# Nanobody design review: the ascorbate-specific PTS system EIIA component from Brachyspira

Target, the EIIA component (possibly one domain of it): MLKELLKDNIQIIDSVSDWQEALSIGAYCLLKKGFIKEEYIKAIINDVYKYGPYIVLTDGVAMPHSRPENGVIKKSMSLLKVRNAVDFYKTEKKVYLFFTLAAEDSNSHQDAVLELADFLCDNEKLNKLITEDLNEKEILNLI

Starting nanobody, 113 residues, numbered sequentially along the chain: QVQLVESGGGLVQPGRSLRLSCAASGYSKSIALMAWYRQAPGKQRELVASINLNGDTNYADSVKGRFTISRDNGKNTVYLQMNSLKPEDTAVYYCNVFGLFYWGQGTQVTVSS

Here is the predicted structure of the unmutated complex.
């Protein structure tokens, strides 16, 4: 369930210096908890340089991830909200929300990922998450 | 549960075209990101092309100008039009739905004279 994966893994900050910092900060709580290795963060950044901004899912939202063999220890997810828009690599799209995904090649995460997809299709809720000054509890209730 | 079925692969001569398709079933809403990956023998699976909800596309440098990804949201189907095929394009092609950790069975594309 998406709420359960995101509990205690939500950060809200004002701004970052660049998109690499956003990816690093977004993944940090998973690294601290031992769910990913530092090399996973580097792999995500390298994949963006290699493939372009493919992790940008829609206006305002990215889902940073890489292959599980690049450093996933345990399936996990985090959310970083940045209040000031983040310019992303080689696109005009601005990003506010970074859903970092560490996943195994298995079906065990399907429900949480489908819940995220449903949430991203709800324009009113998505706009609320991006624009309103919500705390972690309010974000979890929105999702 | 979402299921992915790739089709359209085959054996073709260099310079010819193929169109791959991937139907996603078991999910009634629009899928946020659809992608094609490929895996040549002895190599890692790599991203070929992706398309998001807004219709934004990304391509690997090796296929830019030759391949076109598109989607039919009404059918949750993604396509890969592959023109001017080269022997280096020989691989198993997989479709993928980001946010879901399912891969289809793949479809073999072989480009040789």
């Amino acid at each position: 369930m998406l709420k359960e994966l995101l509990k205690d893994n939500i950060q809200i900050i004002d701004s970052v210096s660049d998109w690499q910092e956003a990816l690093s900060i977004g993944a940090y709580c998973l690294l601290k908890k031992g769910f990913i290795k530092e090399e996973y963060i580097k792999a995500i950044i390298n994949d963006v340089y290699k493939y372009g901004p493919y992790i940008v899912l829609t206006d305002g939202v990215a889902m940073p991830h890489s292959r599980p063999e690049n450093g996933v220890i345990k399936k996990s997810m985090s959310l970083l909200k940045v209040r000031n828009a983040v310019d992303f690599y080689k696109t005009e799209k601005k990003v506010y929300l970074f859903f970092t995904l560490a996943a195994e090649d298995s079906n065990s995460h399907q429900d949480a990922v489908l819940e995220l997809a449903d949430f991203l299709c709800d324009n009113e809720k998505l706009n609320k998450l991006i624009t309103e000054d919500l705390n972690e509890k309010e974000i979890l209730n929105l999702i | 549960q979402v299921q992915l079925v790739e089709s359209g692969g085959g054996l073709v001569q260099p310079g010819r075209s193929l169109r791959l398709s991937c139907a996603a079933s078991g999910y009634s809403k629009s899928i946020a990101l659809m992608a094609w990956y490929r895996q040549a023998p002895g190599k890692q699976r790599e991203l070929v092309a992706s398309i998001n909800l807004n219709g934004d596309t990304n391509y690997a440098d090796s296929v830019k100008g030759r391949f076109t990804i598109s989607r039919d949201n009404g059918k949750n189907t993604v396509y890969l039009q592959m023109n001017s095929l080269k022997p280096e394009d020989t691989a198993v092609y997989y479709c993928n739905v980001f946010g879901l950790f399912y891969w289809g069975q793949g479809t073999q594309v072989t480009v040789s004279s």

The site combines a helix carrying the target's His109, Gln110, Val113 and Leu114 with loops around Tyr54 to Asp59 and Lys93. It is greasy in places, with polar and charged groups at its edges. EIIA proteins relay phosphate during bacterial sugar uptake.

In the starting design, CDR1 reaches target Leu57, Leu114 and Asp118. CDR2 lies along the Pro53 to Asp59 loop, and its Asp56 pairs with target Lys93. CDR3 places Phe101 against Leu101, Ala103, His109 and Val113, and Tyr102 against Gln110.

All structures and effects here are a prediction model's expectations, not measurements, and real binding may differ.

## Candidate 1: p.Asn52Phe

This mutation is in CDR2. In the starting design, the Asn52 side chain hydrogen-bonds to the backbone of target Val56 and rests on Leu57.

The change is computed to be unfavorable, so the working design stays as it is. The model finds no placement for Phe52 that it trusts. Phe is bulkier and cannot replace the hydrogen bond, which probably makes it a poor fit in this binding pose.

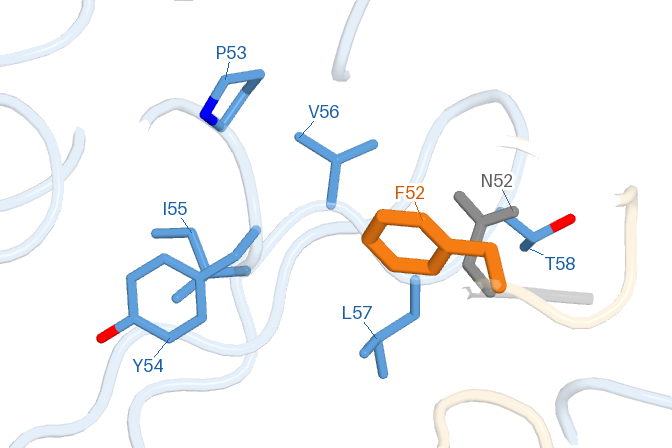
Binder p.Asn52Phe, laid onto the earlier design's pose, near target Val56 and Leu57; the old side chain is gray, the new one orange and the target's residues blue. Dashes in these pictures mark polar contacts in a single prediction; the description keeps to bonds found in a majority of the models.

## Candidate 2: p.Asn54Pro

Further along CDR2, binder Asn54 hydrogen-bonds to target Thr58 and Asp59. The mutation puts Pro there.

This candidate is expected to be a weaker binder and is set aside. Its interface is not predicted with confidence, so no new contacts can be described. A likely reason is that the side chain of Pro has no polar group to bond with Thr58 or Asp59.

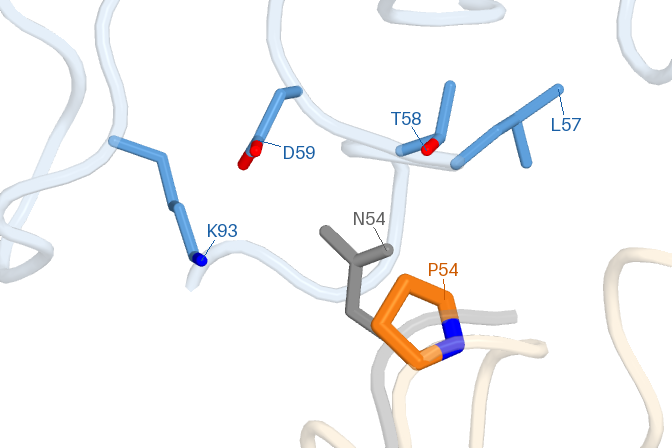
Binder p.Asn54Pro, laid onto the earlier design's pose, near target Thr58 and Asp59.

## Candidate 3: p.Asn52Arg

Position 52 comes up again, this time with a long, positively charged side chain. The residue replaced is still the Asn that bonds to the backbone of target Val56 and touches Leu57.

Again the prediction is unfavorable, and the working design does not change. Arg52 has no dependable position in the model. Since Arg can hydrogen-bond, lost polarity alone is not a good explanation; its size and charge may suit this spot poorly.

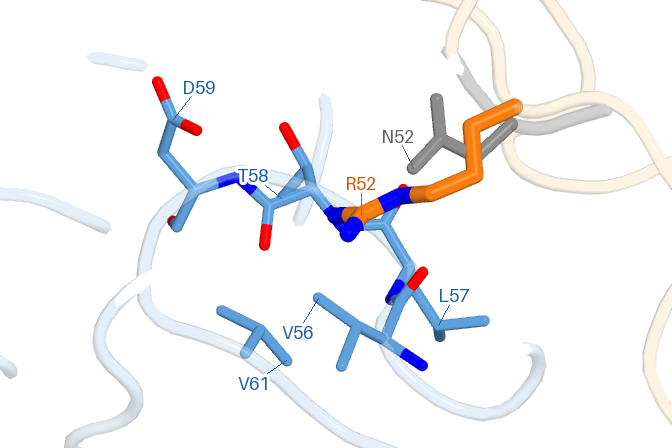
Binder p.Asn52Arg, laid onto the earlier design's pose, near target Val56, Leu57 and Asp59.

## Candidate 4: p.Leu100Thr

Leu100 sits in CDR3 and, in the working design, makes no lasting contact with the target. The mutation swaps it for the smaller, polar Thr.

The effect is computed to be neutral, and the mutation is not carried forward. Thr100 makes no lasting contact either, which probably explains why so little changes.

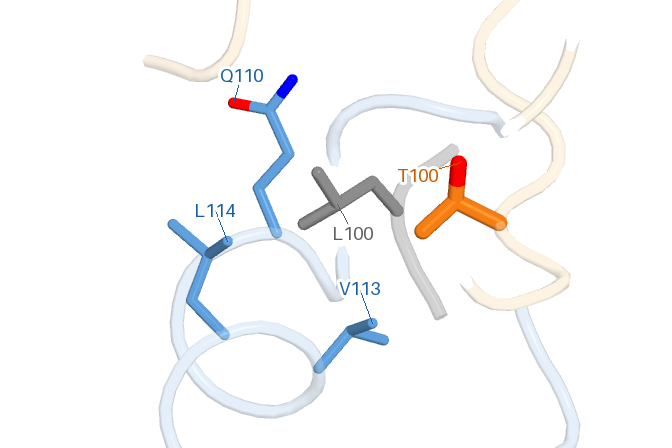
Binder p.Leu100Thr, with target Gln110, Val113 and Leu114.

## Candidate 5: p.Lys29Asn

In CDR1, binder Lys29 lies against target Asp118 and forms a salt bridge with it. Asn is shorter and uncharged.

The candidate is expected to be a stronger binder, so p.Lys29Asn joins the working design. Asn29 now hydrogen-bonds to Asp118. The polar link therefore survives in another form, but the contacts do not explain why giving up a charge pair should help.

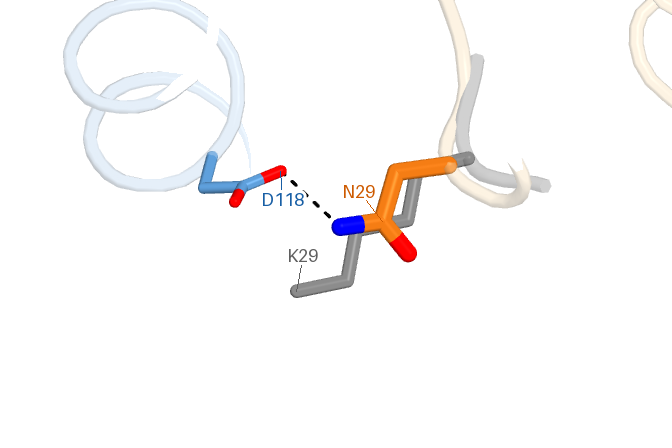
Binder p.Lys29Asn, with target Asp118.

## Candidate 6: p.Phe98Asn

Phe98, in CDR3, packs among target Leu57, Met63, Val113 and Ala117. The mutation replaces its aromatic ring with a small polar side chain.

The model computes this as unfavorable, and Phe98 stays. Asn98 cannot be placed reliably. In this pose the neighbors are all nonpolar, so losing the ring probably costs greasy packing that Asn cannot supply.

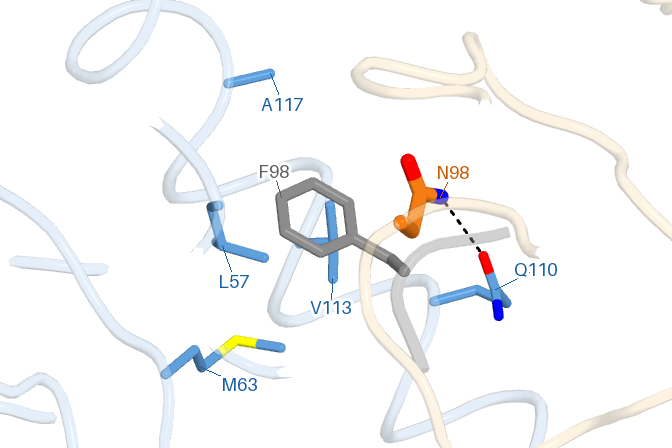
Binder p.Phe98Asn, with target Leu57, Met63, Val113 and Ala117.

## Candidate 7: p.Gly99His with p.Leu100Gln

Two neighbors in CDR3 change together. Gly99 only brushes target His65, while Leu100, now in contact, packs on His65, Ser66 and Arg67.

The pair is expected to be a weaker binder, and neither mutation is kept. The model commits to no arrangement for either new side chain. His adds bulk where there was none and Gln is more polar than Leu; either change could be responsible, and this test cannot separate them.

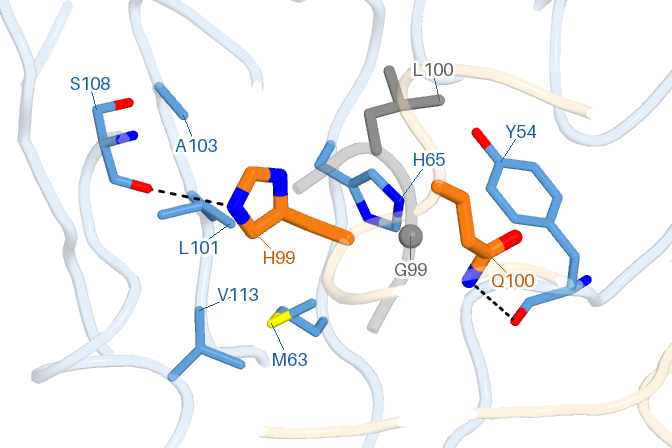
Binder p.Gly99His and p.Leu100Gln, with target residues including Tyr54, Met63 and His65.

## Candidate 8: p.Phe98Asn with p.Phe101Pro

Both mutations remove an aromatic ring from CDR3. Phe98 has the same nonpolar neighbors as before, and Phe101 packs on target Leu101, Ala103 and Val113.

The combination is computed to be unfavorable, leaving the working design in place. Neither Asn98 nor Pro101 settles into a credible position. Because p.Phe98Asn alone is already unfavorable in this same design, it probably contributes; what p.Phe101Pro adds remains open.

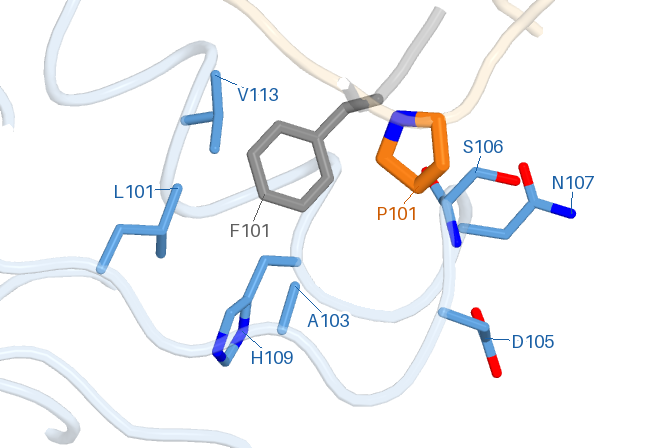
Binder p.Phe101Pro, laid onto the earlier design's pose, near target Leu101, Ala103 and Val113.

## Candidate 9: p.Ser50Gly with p.Leu53Ser

Here two CDR2 residues become smaller. Ser50 has a slight contact with target Tyr54, and Leu53 lightly meets Leu57, Leu120 and Cys121.

The pair is expected to be a much weaker binder, and both mutations are dropped. No trustworthy contacts are predicted for Gly50 or Ser53. Exchanging Leu for polar Ser beside nonpolar residues may be part of the cause, but such light contacts do not account for so large a loss, and the two changes were not tested apart.

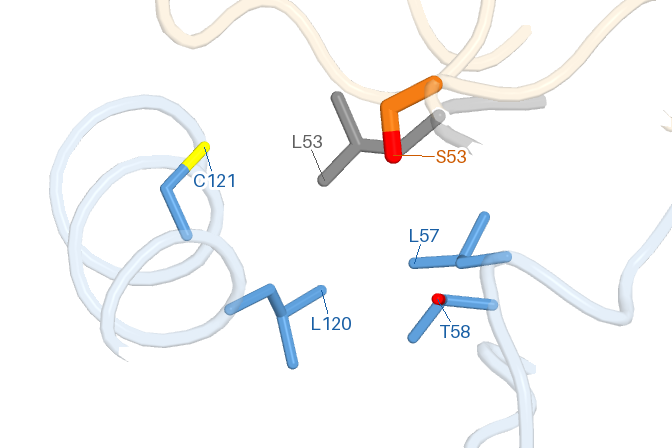
Binder p.Leu53Ser, laid onto the earlier design's pose, near target Leu57, Leu120 and Cys121.

## Candidate 10: p.Asn54Arg

In the current working design, binder Asn54 hydrogen-bonds to target Thr58 and packs against it. This mutation introduces a much longer, positively charged side chain.

It is computed to be unfavorable, so Asn54 remains. The model offers no reliable contacts for Arg54. Arg can still hydrogen-bond, which suggests that its length or charge is the difficulty.

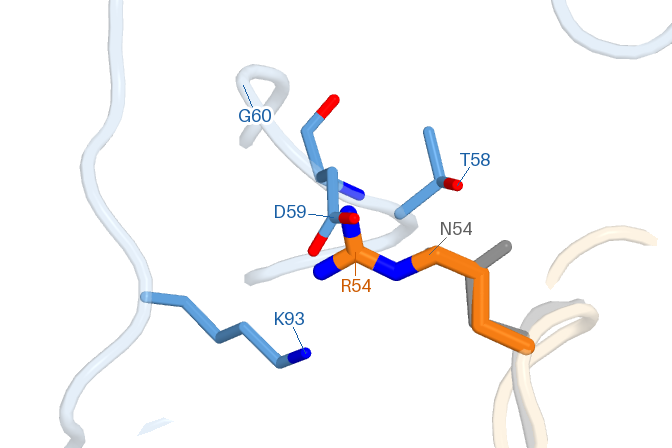
Binder p.Asn54Arg, laid onto the earlier design's pose, near target Thr58, Asp59 and Lys93.

## Candidate 11: p.Asn54His

The same Asn, with the same hold on target Thr58, is now exchanged for His, which is polar but carries a bulkier ring.

This candidate is expected to be a much weaker binder and goes no further. His54 is left without a confident position. The ring's size is a plausible cause, though nothing in the contacts shows why the loss should be larger than with Arg.

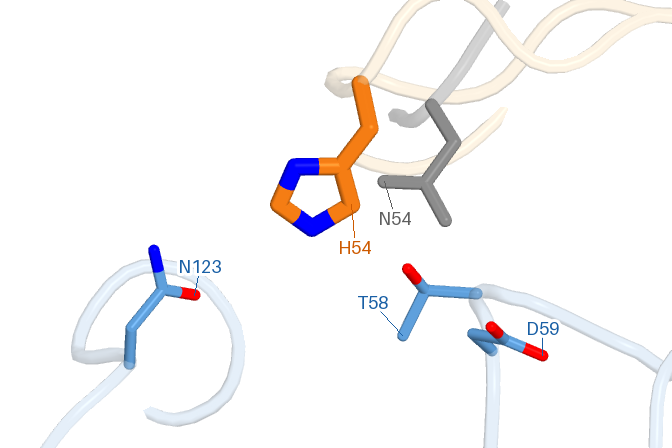
Binder p.Asn54His, with target Thr58, Asp59 and Asn123.

## Candidate 12: p.Ser30Val with p.Asn52Phe

One mutation falls in CDR1 and one in CDR2. Ser30 makes a faint contact with target Cys121, and Asn52 still bonds to the backbone of Val56 and packs on Leu57.

The pair is computed to be highly favorable, and both mutations enter the working design. The binder takes up a different pose: Phe52 packs on target Leu57, Thr58, Ala117 and Leu120, while Val30 lightly meets Gln110 and Leu114. The aromatic ring probably gains from its largely nonpolar surroundings. Phe52 alone was unfavorable in the starting design, which lacked Asn29, so credit cannot be divided between Val30, Phe52 and that background.

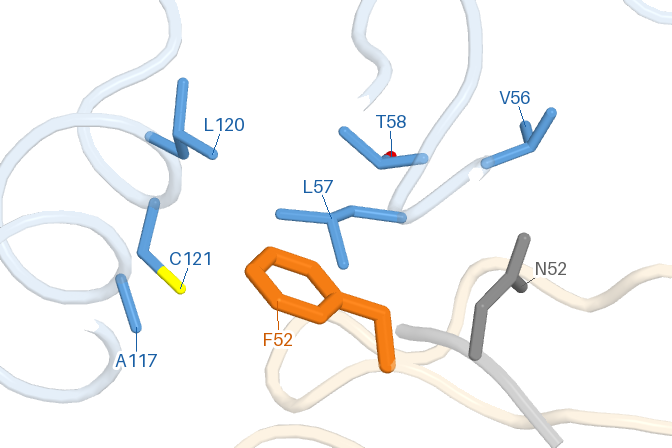
Binder p.Asn52Phe, with target Leu57, Thr58, Ala117 and Leu120.

## Candidate 13: p.Leu100Tyr

In the new pose, binder Leu100 packs on target Asp47, Tyr51, Tyr54 and Arg67, and its backbone hydrogen-bonds to Arg67. Tyr is larger and aromatic.

It is expected to be a much weaker binder, and Leu100 is retained. Tyr100 keeps only a slight contact with Arg67 as the pose shifts. Phe98 gains Val113, but Phe101 loses Asp105 and Ser106, and Trp103 loses Tyr51. The extra bulk probably does not fit where Leu did.

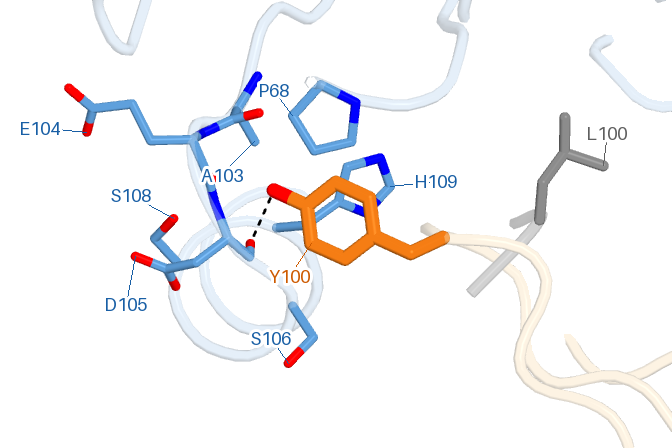
Binder p.Leu100Tyr, with target residues including Asp105, Ser106 and His109.

## Candidate 14: p.Tyr102Ile

Binder Tyr102, at the end of CDR3, hydrogen-bonds to target Ser106 and packs on it. Ile is nonpolar and has no ring.

The change is computed to be strongly unfavorable, so Tyr102 stays. Ile102 has no lasting target contact. Elsewhere, Tyr27 gains a hydrogen bond to Asp111 and Phe98 reaches Tyr54 and Ile55, but the bonds from Leu47 to Tyr51, Asn54 to Thr58 and Asn58 to Thr91 disappear. Ile cannot make the side-chain hydrogen bond that Tyr made, a likely part of the loss.

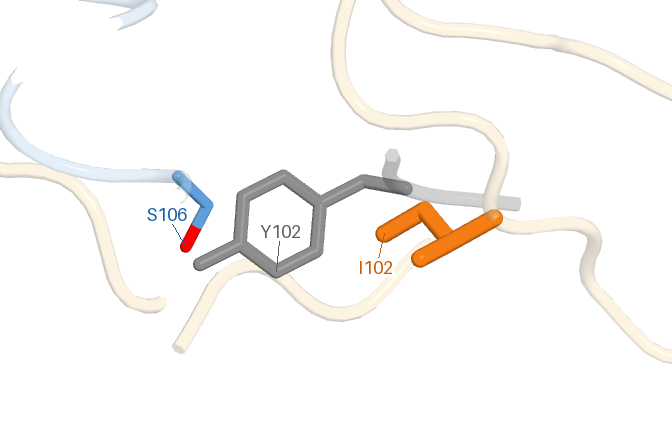
Binder p.Tyr102Ile, with target Ser106.

## Candidate 15: p.Phe98Asn

This mutation returns in the changed pose, where binder Phe98 packs only on target Gln110.

Now it is expected to be a much stronger binder, and it is carried forward. The backbone of Asn98 hydrogen-bonds to His109, and the residue packs on Val113. Leu33 gains Leu57, Tyr37 gains Tyr54, and the backbone of Gly99 bonds to His65. In exchange, Leu100 gives up Tyr51, Tyr54 and its bond to Arg67. Phe98 had little nonpolar packing left to lose, so the smaller Asn is probably easier to accommodate here.

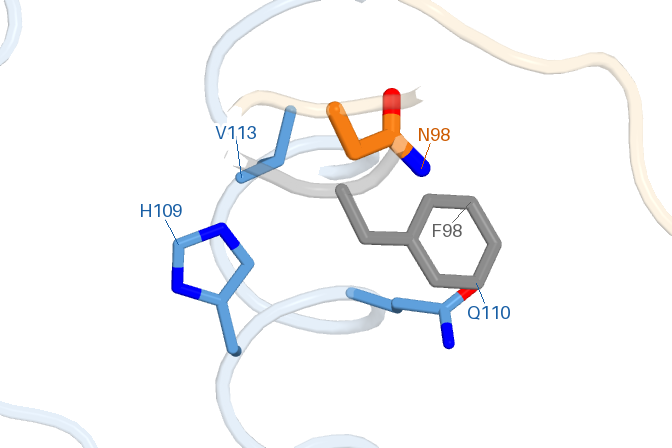
Binder p.Phe98Asn, with target His109, Gln110 and Val113.

## The resulting design

The best design overall carries p.Lys29Asn, p.Ser30Val, p.Asn52Phe and p.Phe98Asn, and is predicted to bind much more strongly than the start: QVQLVESGGGLVQPGRSLRLSCAASGYSNVIALMAWYRQAPGKQRELVASIFLNGDTNYADSVKGRFTISRDNGKNTVYLQMNSLKPEDTAVYYCNVNGLFYWGQGTQVTVSS

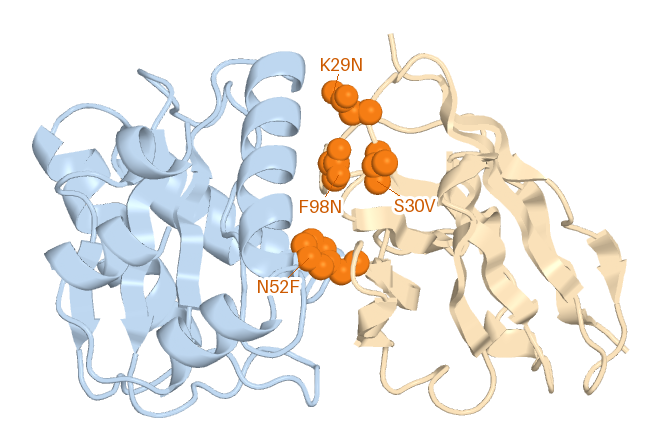
The whole final complex, with the target pale blue, the binder pale orange and the side chains that differ from the start shown as orange spheres.

## What this target wants from a binder

The predictions favor an aromatic side chain at binder position 52, against target Leu57, Ala117 and Leu120, but only in the pose seen with Asn29 and Val30. Position 54 favors Asn, which bonds to Thr58; Pro, Arg and His are all unfavorable there. Nearby, Asp56 and Asn58 add polar contacts with Thr58 and Thr91.

In CDR3, the best choice at position 98 depends on the pose: Phe when it is surrounded by nonpolar residues, Asn once it is not. Leu100 finally packs on Ser106, His109 and Gln110. Tyr is unfavorable there, while Thr was neutral only when the position made no contact. Tyr102 is worth keeping on present evidence, although it has no listed contact in the final interface. Phe101 packs on Tyr51 and Tyr54, but its replacement was never tested alone.

At position 29, Asn is favored over Lys, for reasons the contacts leave unclear. Shrinking Ser50 and Leu53 together is best avoided. One untested concern is binder Asp61, which sits near target Glu92 with the same charge, while Lys64 pairs well with that Glu. Above all, when the pose changes, earlier verdicts deserve another look.